Mutations in a nanobody against a Haloarculaceae death domain-containing protein

Target, possibly a single domain of the full protein: MDPLTPFDDDLIEQAAAEAGLDAVTLRERLVDHHDHAATTPGIDELVMEWRRFLPYEPLVERTADAYLLAVESSIWTEFGQQLSLSDTELRAIKSVHDAQARRVVDGSNFDGYDAMVLRR

Starting nanobody (VHH): QVQLQESGGGLVQPGGSLRLSCAASGLTDGIYVMSWYRQAPGKERELVATTLNYGGVAQYADSVKGRFTISRDNAKNTVSLQMNSLKPEDTAVYYCNLEQRSGGYEEDYWGQGTQVTVSS

Structure prediction before any mutation:
Amino acid sequence: MDPLTPFDDDLIEQAAAEAGLDAVTLRERLVDHHDHAATTPGIDELVMEWRRFLPYEPLVERTADAYLLAVESSIWTEFGQQLSLSDTELRAIKSVHDAQARRVVDGSNFDGYDAMVLRR
Amino acid sequence: QVQLQESGGGLVQPGGSLRLSCAASGLTDGIYVMSWYRQAPGKERELVATTLNYGGVAQYADSVKGRFTISRDNAKNTVSLQMNSLKPEDTAVYYCNLEQRSGGYEEDYWGQGTQVTVSS
């Protein structure tokens, strides 16, 4: 099961080029983020718990392939710390998630939060 | 069986600092809501700070925002509360709480409490 199924290849390639990263490296970092989210609680449980715990509604849209989430930037910062990502790597991952989410729904749905796309 | 052990309480002057720690043992994989509560004599137990063990954002009671910081070390299964600018009103027994959420089962675990006394 490919954790990158929700992402368009052209967005990944563009984000890698803009960040000065090798596209293979960016794909690996995207998989690392997904696997971290999926391994211990599972994606469905994580989304459910965020919806219960957070003081706002994080779930923007549910598609056949993905959850589209609105998250505070601190949630992304924590993933970056847990995965030991450089600032460049974290920004590139976030840009792929944001660009992909905006292909699916209008950006106003994120209401100033960062987008996160998790494979379901 | 999950067990929680608090430490770090004590007597401190107003304006001082303490760091509480809660070590958890017997954990299984899953999502845990990790919290600190406190109870002053004659008062109800109140939530002080809470976070998730996974991708969560810390939340605080209004009375401690800016002064207290919850943090966690998942490798050691510990949660800590850094308490700065302590006031006499912070005097209470502080309890670590850990709520396991997985597979539709929710279990709630408490430590024995540690006394914090803020007095001249």

The site combined helical residues of the target (His36, Ala37, Glu45, Leu46, Glu49, Trp50, Arg52, Phe53, Ser74, Ile75, Glu78, Phe79 and Gln82) with loop residues (Thr39 to Gly42, Leu54, Pro55 and Glu72). It offered aromatic and aliphatic surface interspersed with glutamates. Numbering is sequential along each chain and follows no antibody scheme. All structures and binding outcomes here came from computation, and none was measured.

In the starting model, the binder's Val33, Thr50, Leu52 and Gln59 gathered around target Phe53. CDR1 lay against target Thr40, Pro41, Glu45 and Glu49, while CDR3 formed salt bridges with target Glu49 and Arg52, and framework Arg72 paired with target Glu78. Each variant was made from and compared with the template, meaning the best design so far, which was initially the starting nanobody.

G30N was predicted to impair binding. The binder's Gly30, in CDR1, had no steady contact with the target, yet with asparagine there the complex could not be modelled with confidence. Glycine permits backbone angles that other residues disfavor, so its value may have lain in shaping the loop.

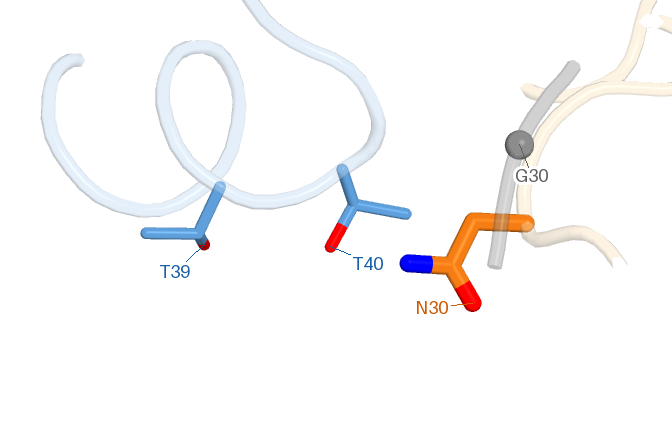
G30N near target Thr39 and Thr40, with the old side chain in gray, the new one in orange and target residues in blue, as in all close-ups. In every panel, a dashed line is a polar contact in that particular model; the description keeps to bonds found in a majority of the models.

G30D/I31F/G55T was also predicted to be harmful. The binder's Ile31 had rested against target Pro41, Glu45 and Glu49, and its Gly55, in CDR2, had made a backbone hydrogen bond to target Trp50. The variant had no reliable pose. Lost glycine flexibility, a bulkier residue at 31 or added negative charge near an acidic surface could each have contributed.

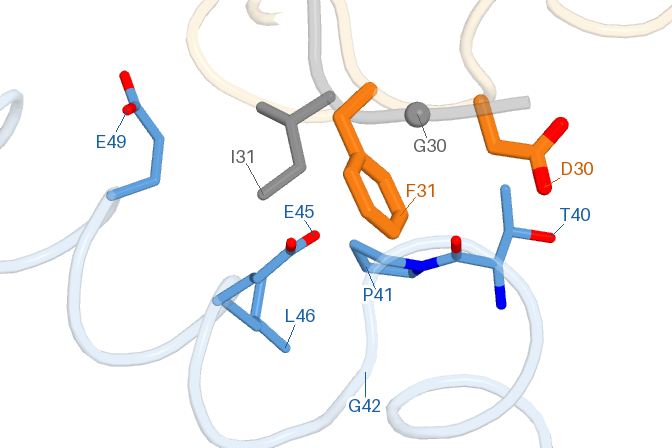
I31F and G30D laid onto the template's pose, with target Thr40, Pro41, Gly42, Glu45, Leu46 and Glu49.

For L52Y, the prediction was impaired binding. The binder's Leu52, in CDR2, had packed against target Phe53, and no dependable placement emerged with tyrosine. A medium-sized aliphatic side chain may fit beside that ring better than a longer, rigid one with a polar tip.

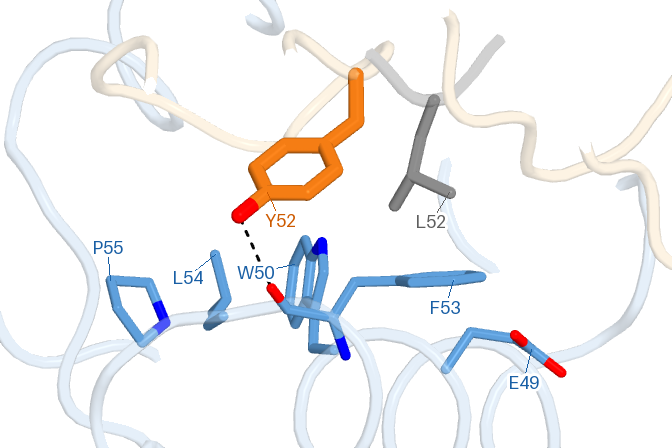
L52Y with target Glu49, Trp50, Phe53, Leu54 and Pro55.

Y54W/R101D/G103Y was predicted to weaken binding. The binder's Tyr54, in CDR2, had hydrogen-bonded to the backbone of target His36 and Ala37 and packed against both and Leu46. In CDR3, Arg101 had formed a salt bridge with target Glu49, while Gly103 had no steady contact. The variant's pose was uncertain. Aspartate facing Glu49 would turn attraction into repulsion, although its effect could not be separated from that of the aromatic substitutions.

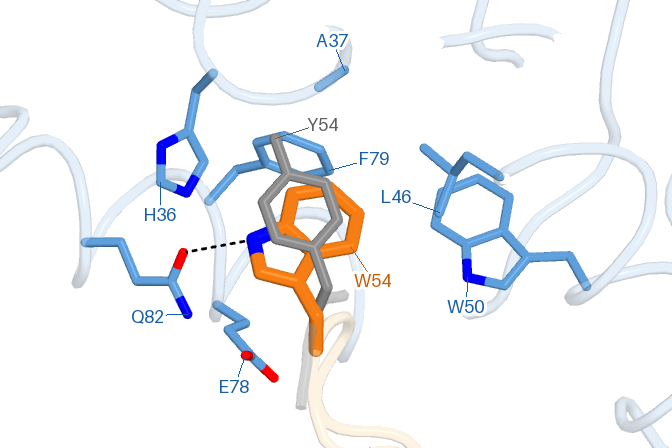
Y54W with target His36, Ala37, Leu46, Trp50, Glu78, Phe79 and Gln82.

T50S was predicted to be harmless, with no real gain either. The binder's Thr50, in CDR2, had packed on target Phe53, whereas serine, a methyl group smaller, only grazed it. The binder's Val57 picked up contact with the same ring, which may have compensated. The template kept threonine.

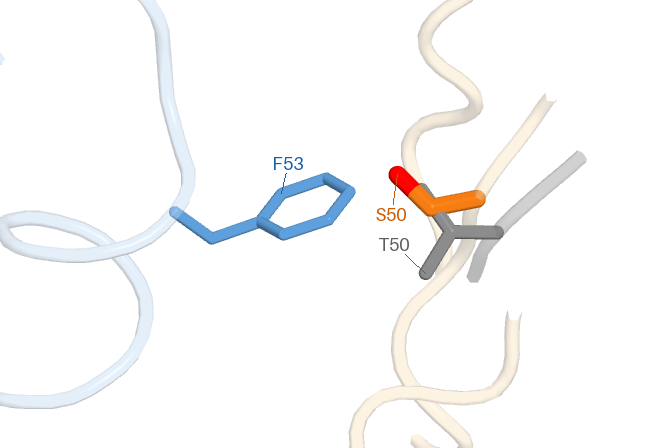
T50S beside target Phe53.

R101F was predicted to be harmful. The binder's Arg101 had lain against target Glu49 and Arg52, pairing with the former despite the like charge of the latter. Phenylalanine removed both that attraction and that repulsion, and left no trustworthy pose. The salt bridge probably outweighed the cost of the neighboring positive charge.

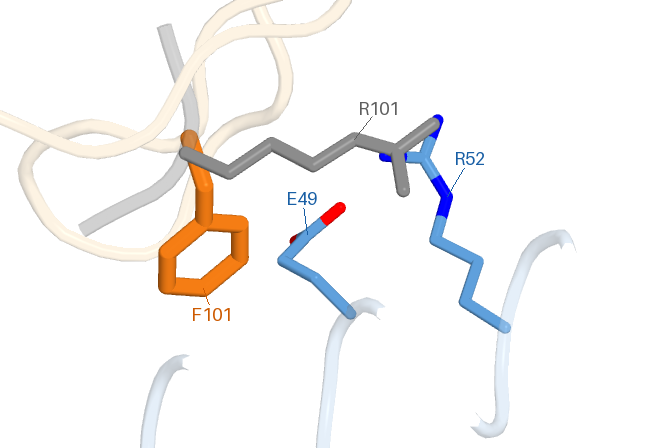
R101F with target Glu49 and Arg52.

I31A/L52F/G55N was predicted to impair binding. It shortened the binder side chain lying on target Pro41, Glu45 and Glu49, enlarged the one against target Phe53, and replaced the glycine bonded to target Trp50. With no confident model of the complex, the loss could not be assigned to any one mutation.

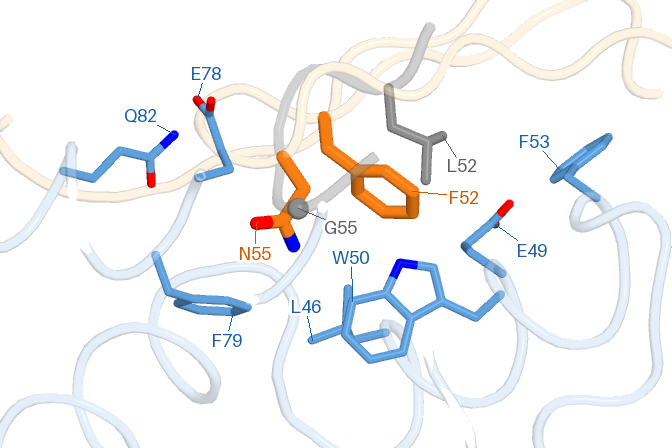
G55N and L52F with target Leu46, Glu49, Trp50, Phe53, Glu78, Phe79 and Gln82.

Weaker binding was likewise predicted for G30A/L52N/G103W. Neither binder glycine had been in steady contact with the target, while Leu52 had supplied nonpolar surface to target Phe53. The variant could not be placed reliably. Asparagine is close to leucine in size but polar, so it plausibly suited the ring less well, though replacing the glycines may also have disturbed the loops.

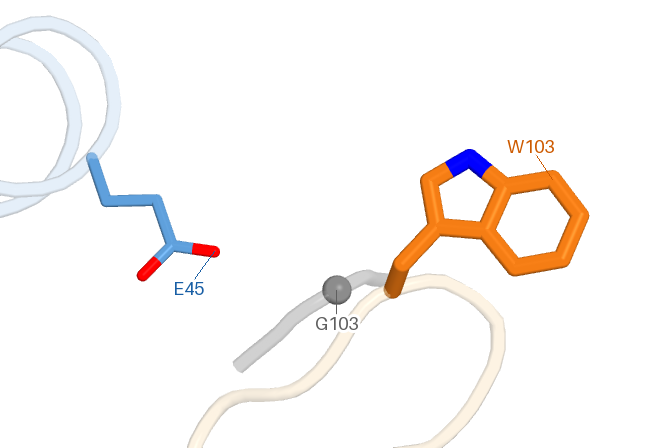
G103W laid onto the template's pose, with target Glu45.

Q100D was predicted to be harmful. The binder's Gln100, in CDR3, had no steady target contact, and the aspartate variant lacked a reliable pose, so contacts did not explain the result. A negative charge may have unsettled the loop next to the binder's Arg101 or been disfavored by the acidic target.

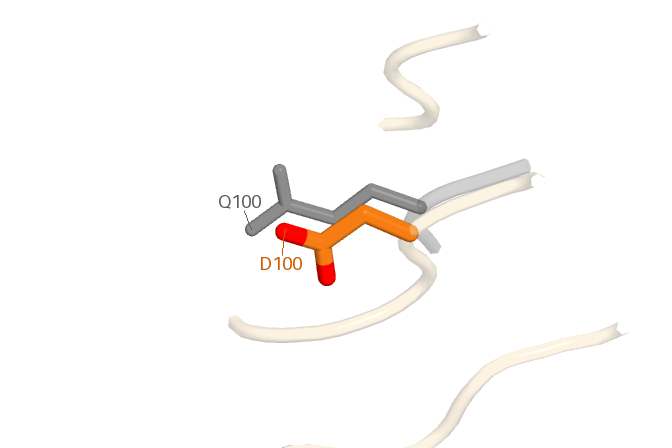
Q100D, with no target residue close enough to be drawn.

G30S/Y54F/G55T was predicted to impair binding. Phenylalanine lacks the hydroxyl with which the binder's Tyr54 could bond to the backbone of target His36 and Ala37. The variant also replaced binder Gly30 and Gly55, the latter a hydrogen-bond partner of target Trp50. No confident pose was obtained, and the result did not show that the hydroxyl itself mattered.

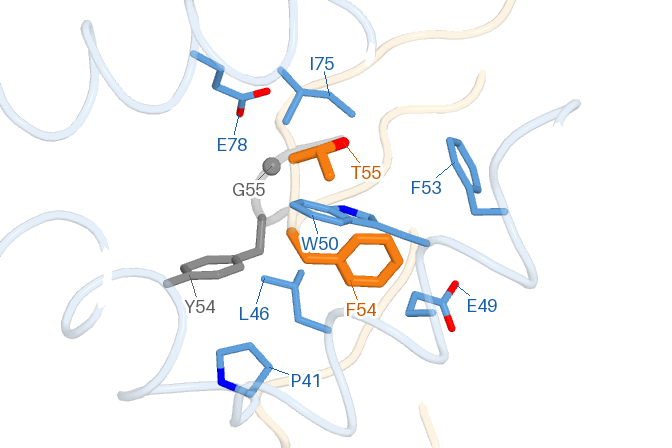
Y54F and G55T laid onto the template's pose, with target Pro41, Leu46, Glu49, Trp50, Phe53, Ile75 and Glu78.

Y54P/A58T/Y105T was predicted to improve binding, and all three mutations entered the template. The binder's Pro54 gave up the tyrosine's contacts with target His36 and Ala37. It packed against target Thr39, Leu46 and Phe79, and its backbone took over the hydrogen bond to target Trp50 from the binder's Gly55. Binder positions 58 (CDR2) and 105 (CDR3) had no steady target contact before or after.

Elsewhere in this variant, the binder's Ile31 traded target Glu49 for Leu46, Val57 gained target Phe53, framework Asn74 hydrogen-bonded to target Gln82, and Arg101 stopped packing on target Arg52. A compact, rigid proline may have seated CDR2 better on the hydrophobic surface than a large ring could, but no variant isolated its contribution.

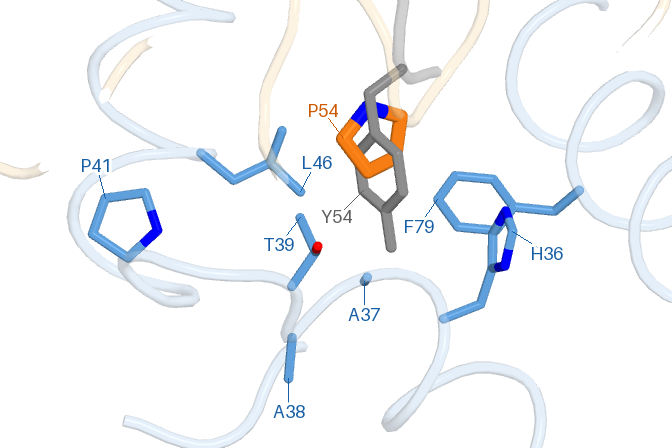
Y54P with target His36, Ala37, Ala38, Thr39, Pro41, Leu46 and Phe79.

D29S was predicted to be harmful. The binder's Asp29, in CDR1, had by now only brushed target Thr39 and Thr40, and serine was similarly marginal against Thr40 and Pro41. The binder gained backbone hydrogen bonds from Gly30 to target Thr40 and from Gly55 to target Glu78, and Ile31 regained target Glu49. However, binder Val57 no longer packed on target Phe53, nor Arg101 on target Glu49. Those losses may have outweighed the gains, and the template kept aspartate.

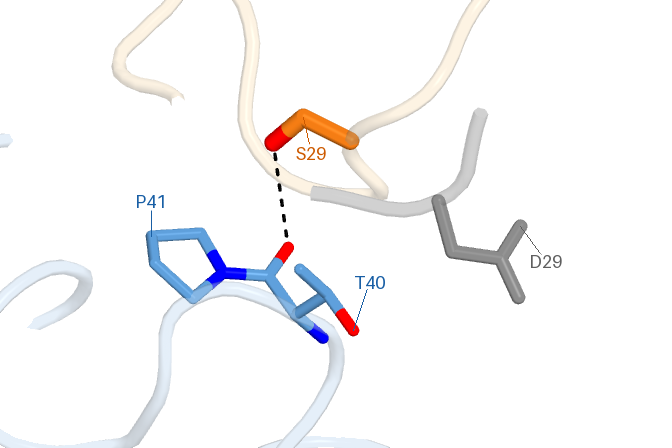
D29S with target Thr40 and Pro41, the template laid onto the variant's pose.

Q100L was predicted to be helpful and was carried forward. Neither glutamine nor leucine at this binder position touched the target steadily, and the hydrogen bond from binder Asn74 to target Gln82 disappeared, so the contacts did not account for the gain. Given the opposite result with aspartate, a nonpolar residue here may have supported the conformation of CDR3.

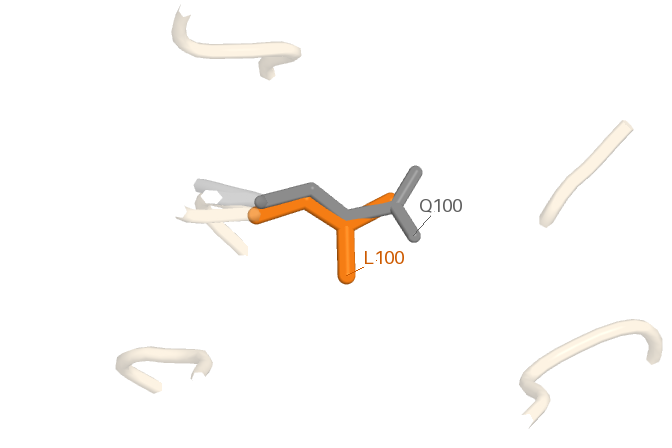
Q100L, with no target residue near enough to appear.

D29K/T50S/L52N was predicted to impair binding severely. The binder's Asp29 had been at the fringe of target Thr39 and Thr40, Thr50 had packed on target Phe53, and Leu52 now lay against both target Glu49 and Phe53. The variant had no credible pose. Since T50S alone had been neutral in an earlier template, suspicion fell on the polar residue at 52 or the charge reversal at 29, although weakening neighboring Phe53 contacts together could also have mattered.

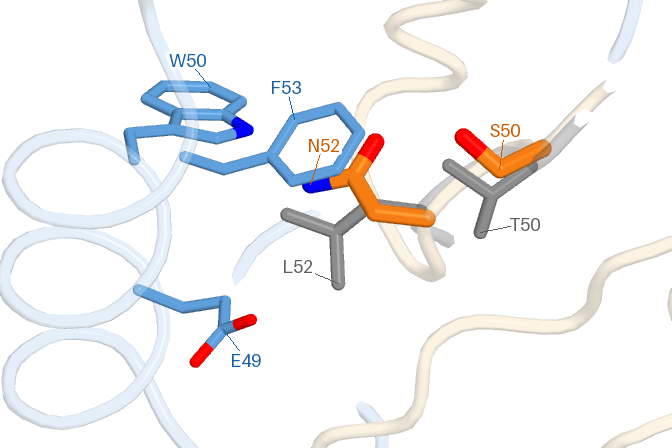
L52N and T50S with target Glu49, Trp50 and Phe53.

G55I was predicted to be harmful. The binder's Gly55 had sat just within reach of target Trp50, Ser74, Ile75, Glu78 and Phe79. Isoleucine packed on Phe79 and made a backbone hydrogen bond to Trp50, but the pose shifted. Binder Pro54 moved from target Thr39 to Thr40 and bonded to target Gln82, and Ile31 gained target Glu49. The template's backbone hydrogen bonds from binder Gly30 to target Thr39 and from binder Ile31 to target Thr40 were lost. Making room for a side chain at 55 apparently cost CDR1 its hold on the target loop.

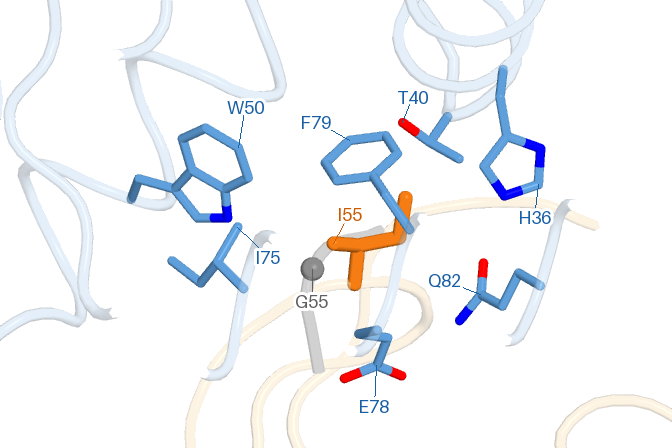
G55I with target His36, Thr40, Trp50, Ile75, Glu78, Phe79 and Gln82.

For V57P, improved binding was predicted, and proline joined the template. At this CDR2 position, both valine and proline packed against target Phe53, Leu54 and Ile75. The binder's Ile31 regained target Glu49 and its Asn74 again hydrogen-bonded to target Gln82, while its Val33 lost target Phe53. With the local partners unchanged, the benefit may have come from proline holding the backbone in a suitable shape.

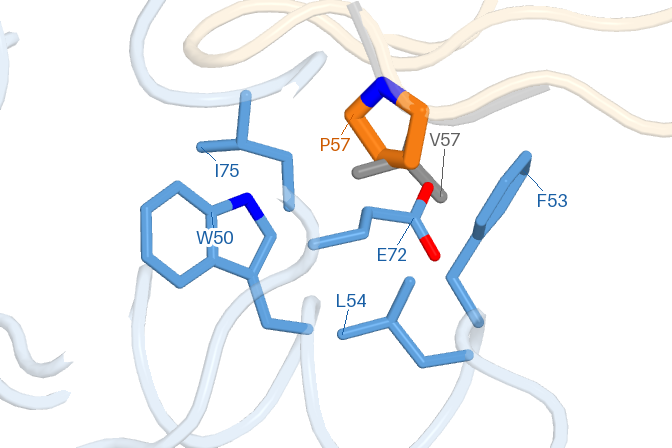
V57P with target Trp50, Phe53, Leu54, Glu72 and Ile75.

P57I was predicted to impair binding, so the template retained proline. The binder's Ile57 kept target Phe53, Leu54 and Ile75 and also reached target Trp50. The extra contact brought no net benefit, consistent with backbone restraint mattering more here than hydrophobic bulk.

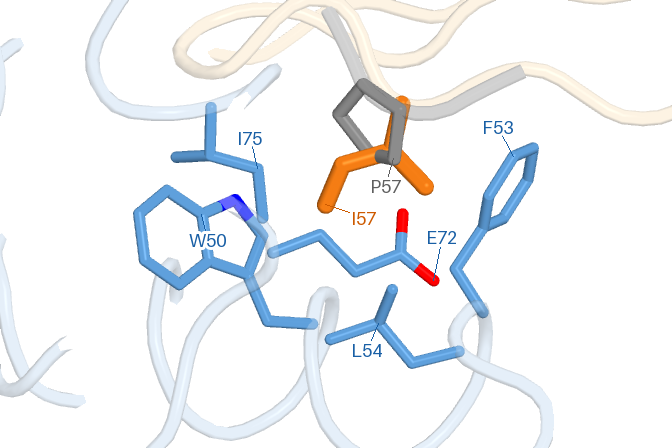
P57I with target Trp50, Phe53, Leu54, Glu72 and Ile75.

I31F was predicted to be very harmful. The binder's Phe31 packed on the same target residues as isoleucine, namely Pro41, Glu45, Leu46 and Glu49, but lost the backbone-to-backbone hydrogen bond with target Thr40. Binder Gly30 also lost its bond to target Thr39, and binder Pro54 came away from target Thr39 and Phe79. The larger ring probably acted as a wedge, displacing parts of both CDR1 and CDR2.

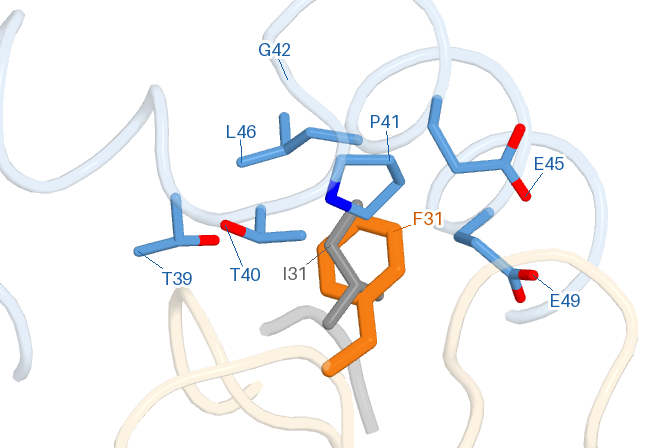
I31F with target Thr39, Thr40, Pro41, Gly42, Glu45, Leu46 and Glu49.

A large loss of binding was predicted for T50I/L52G/R101I. The binder's Thr50 and Leu52 had packed on target Phe53, and its Leu52 and Arg101 on target Glu49. The variant enlarged the first, removed the side chain of the second and eliminated the charge needed for the Glu49 salt bridge. No reliable pose remained, and the individual effects could not be separated.

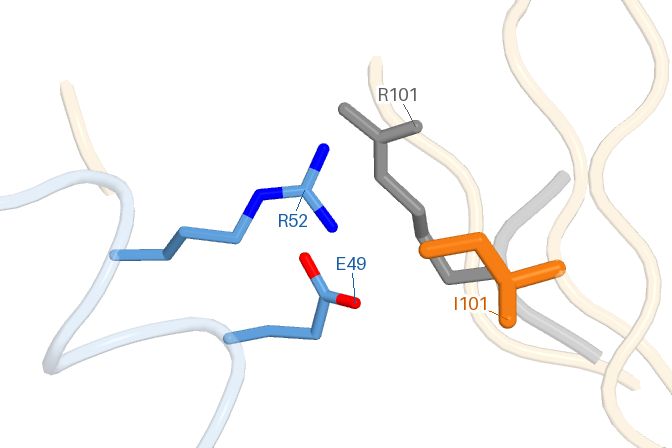
R101I laid onto the template's pose, with target Glu49 and Arg52.

The best design overall carried Y54P/V57P/A58T/Q100L/Y105T. It was predicted to bind far better than the starting nanobody, and its interface was modelled with confidence.

Final sequence: QVQLQESGGGLVQPGGSLRLSCAASGLTDGIYVMSWYRQAPGKERELVATTLNPGGPTQYADSVKGRFTISRDNAKNTVSLQMNSLKPEDTAVYYCNLELRSGGTEEDYWGQGTQVTVSS

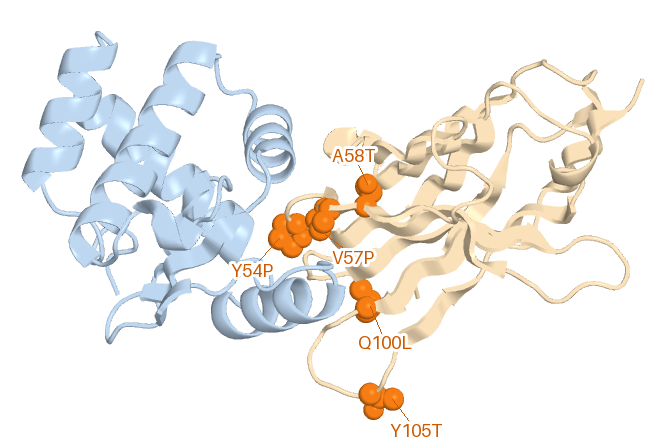
The whole final complex, with the target in pale blue, the binder in pale orange and side chains that differ from the start as orange spheres.

For this target, the predictions favored a compact, largely nonpolar CDR2 against the hydrophobic helical surface. Binder Leu52 and Pro57 packed on target Phe53, supported by Thr50 (where serine was tolerated) and by Gln59, which also bonded to the Phe53 backbone. Binder Pro54, though introduced only in combination, fitted against target Thr39, Leu46 and Phe79 and bonded to target Trp50, with glycine preferred beside it at 55. In CDR1, the models favored Gly30 and the aliphatic Ile31, whose backbones held target Thr39 and Thr40, and aspartate over serine at 29. They also favored the positive Arg101 opposite target Glu49 and a nonpolar leucine at 100, with framework Asn74 adding a hydrogen bond to target Gln82.

The predictions argued against aromatic bulk at binder positions 31 and 52, side chains at 30 and 55, aspartate at 100 and loss of the charge at 101. Polar or very small residues at 52 also fared poorly, though only in combinations. Added contacts were not expected to help when they came at the expense of loop shape or the backbone hydrogen bonds to the target.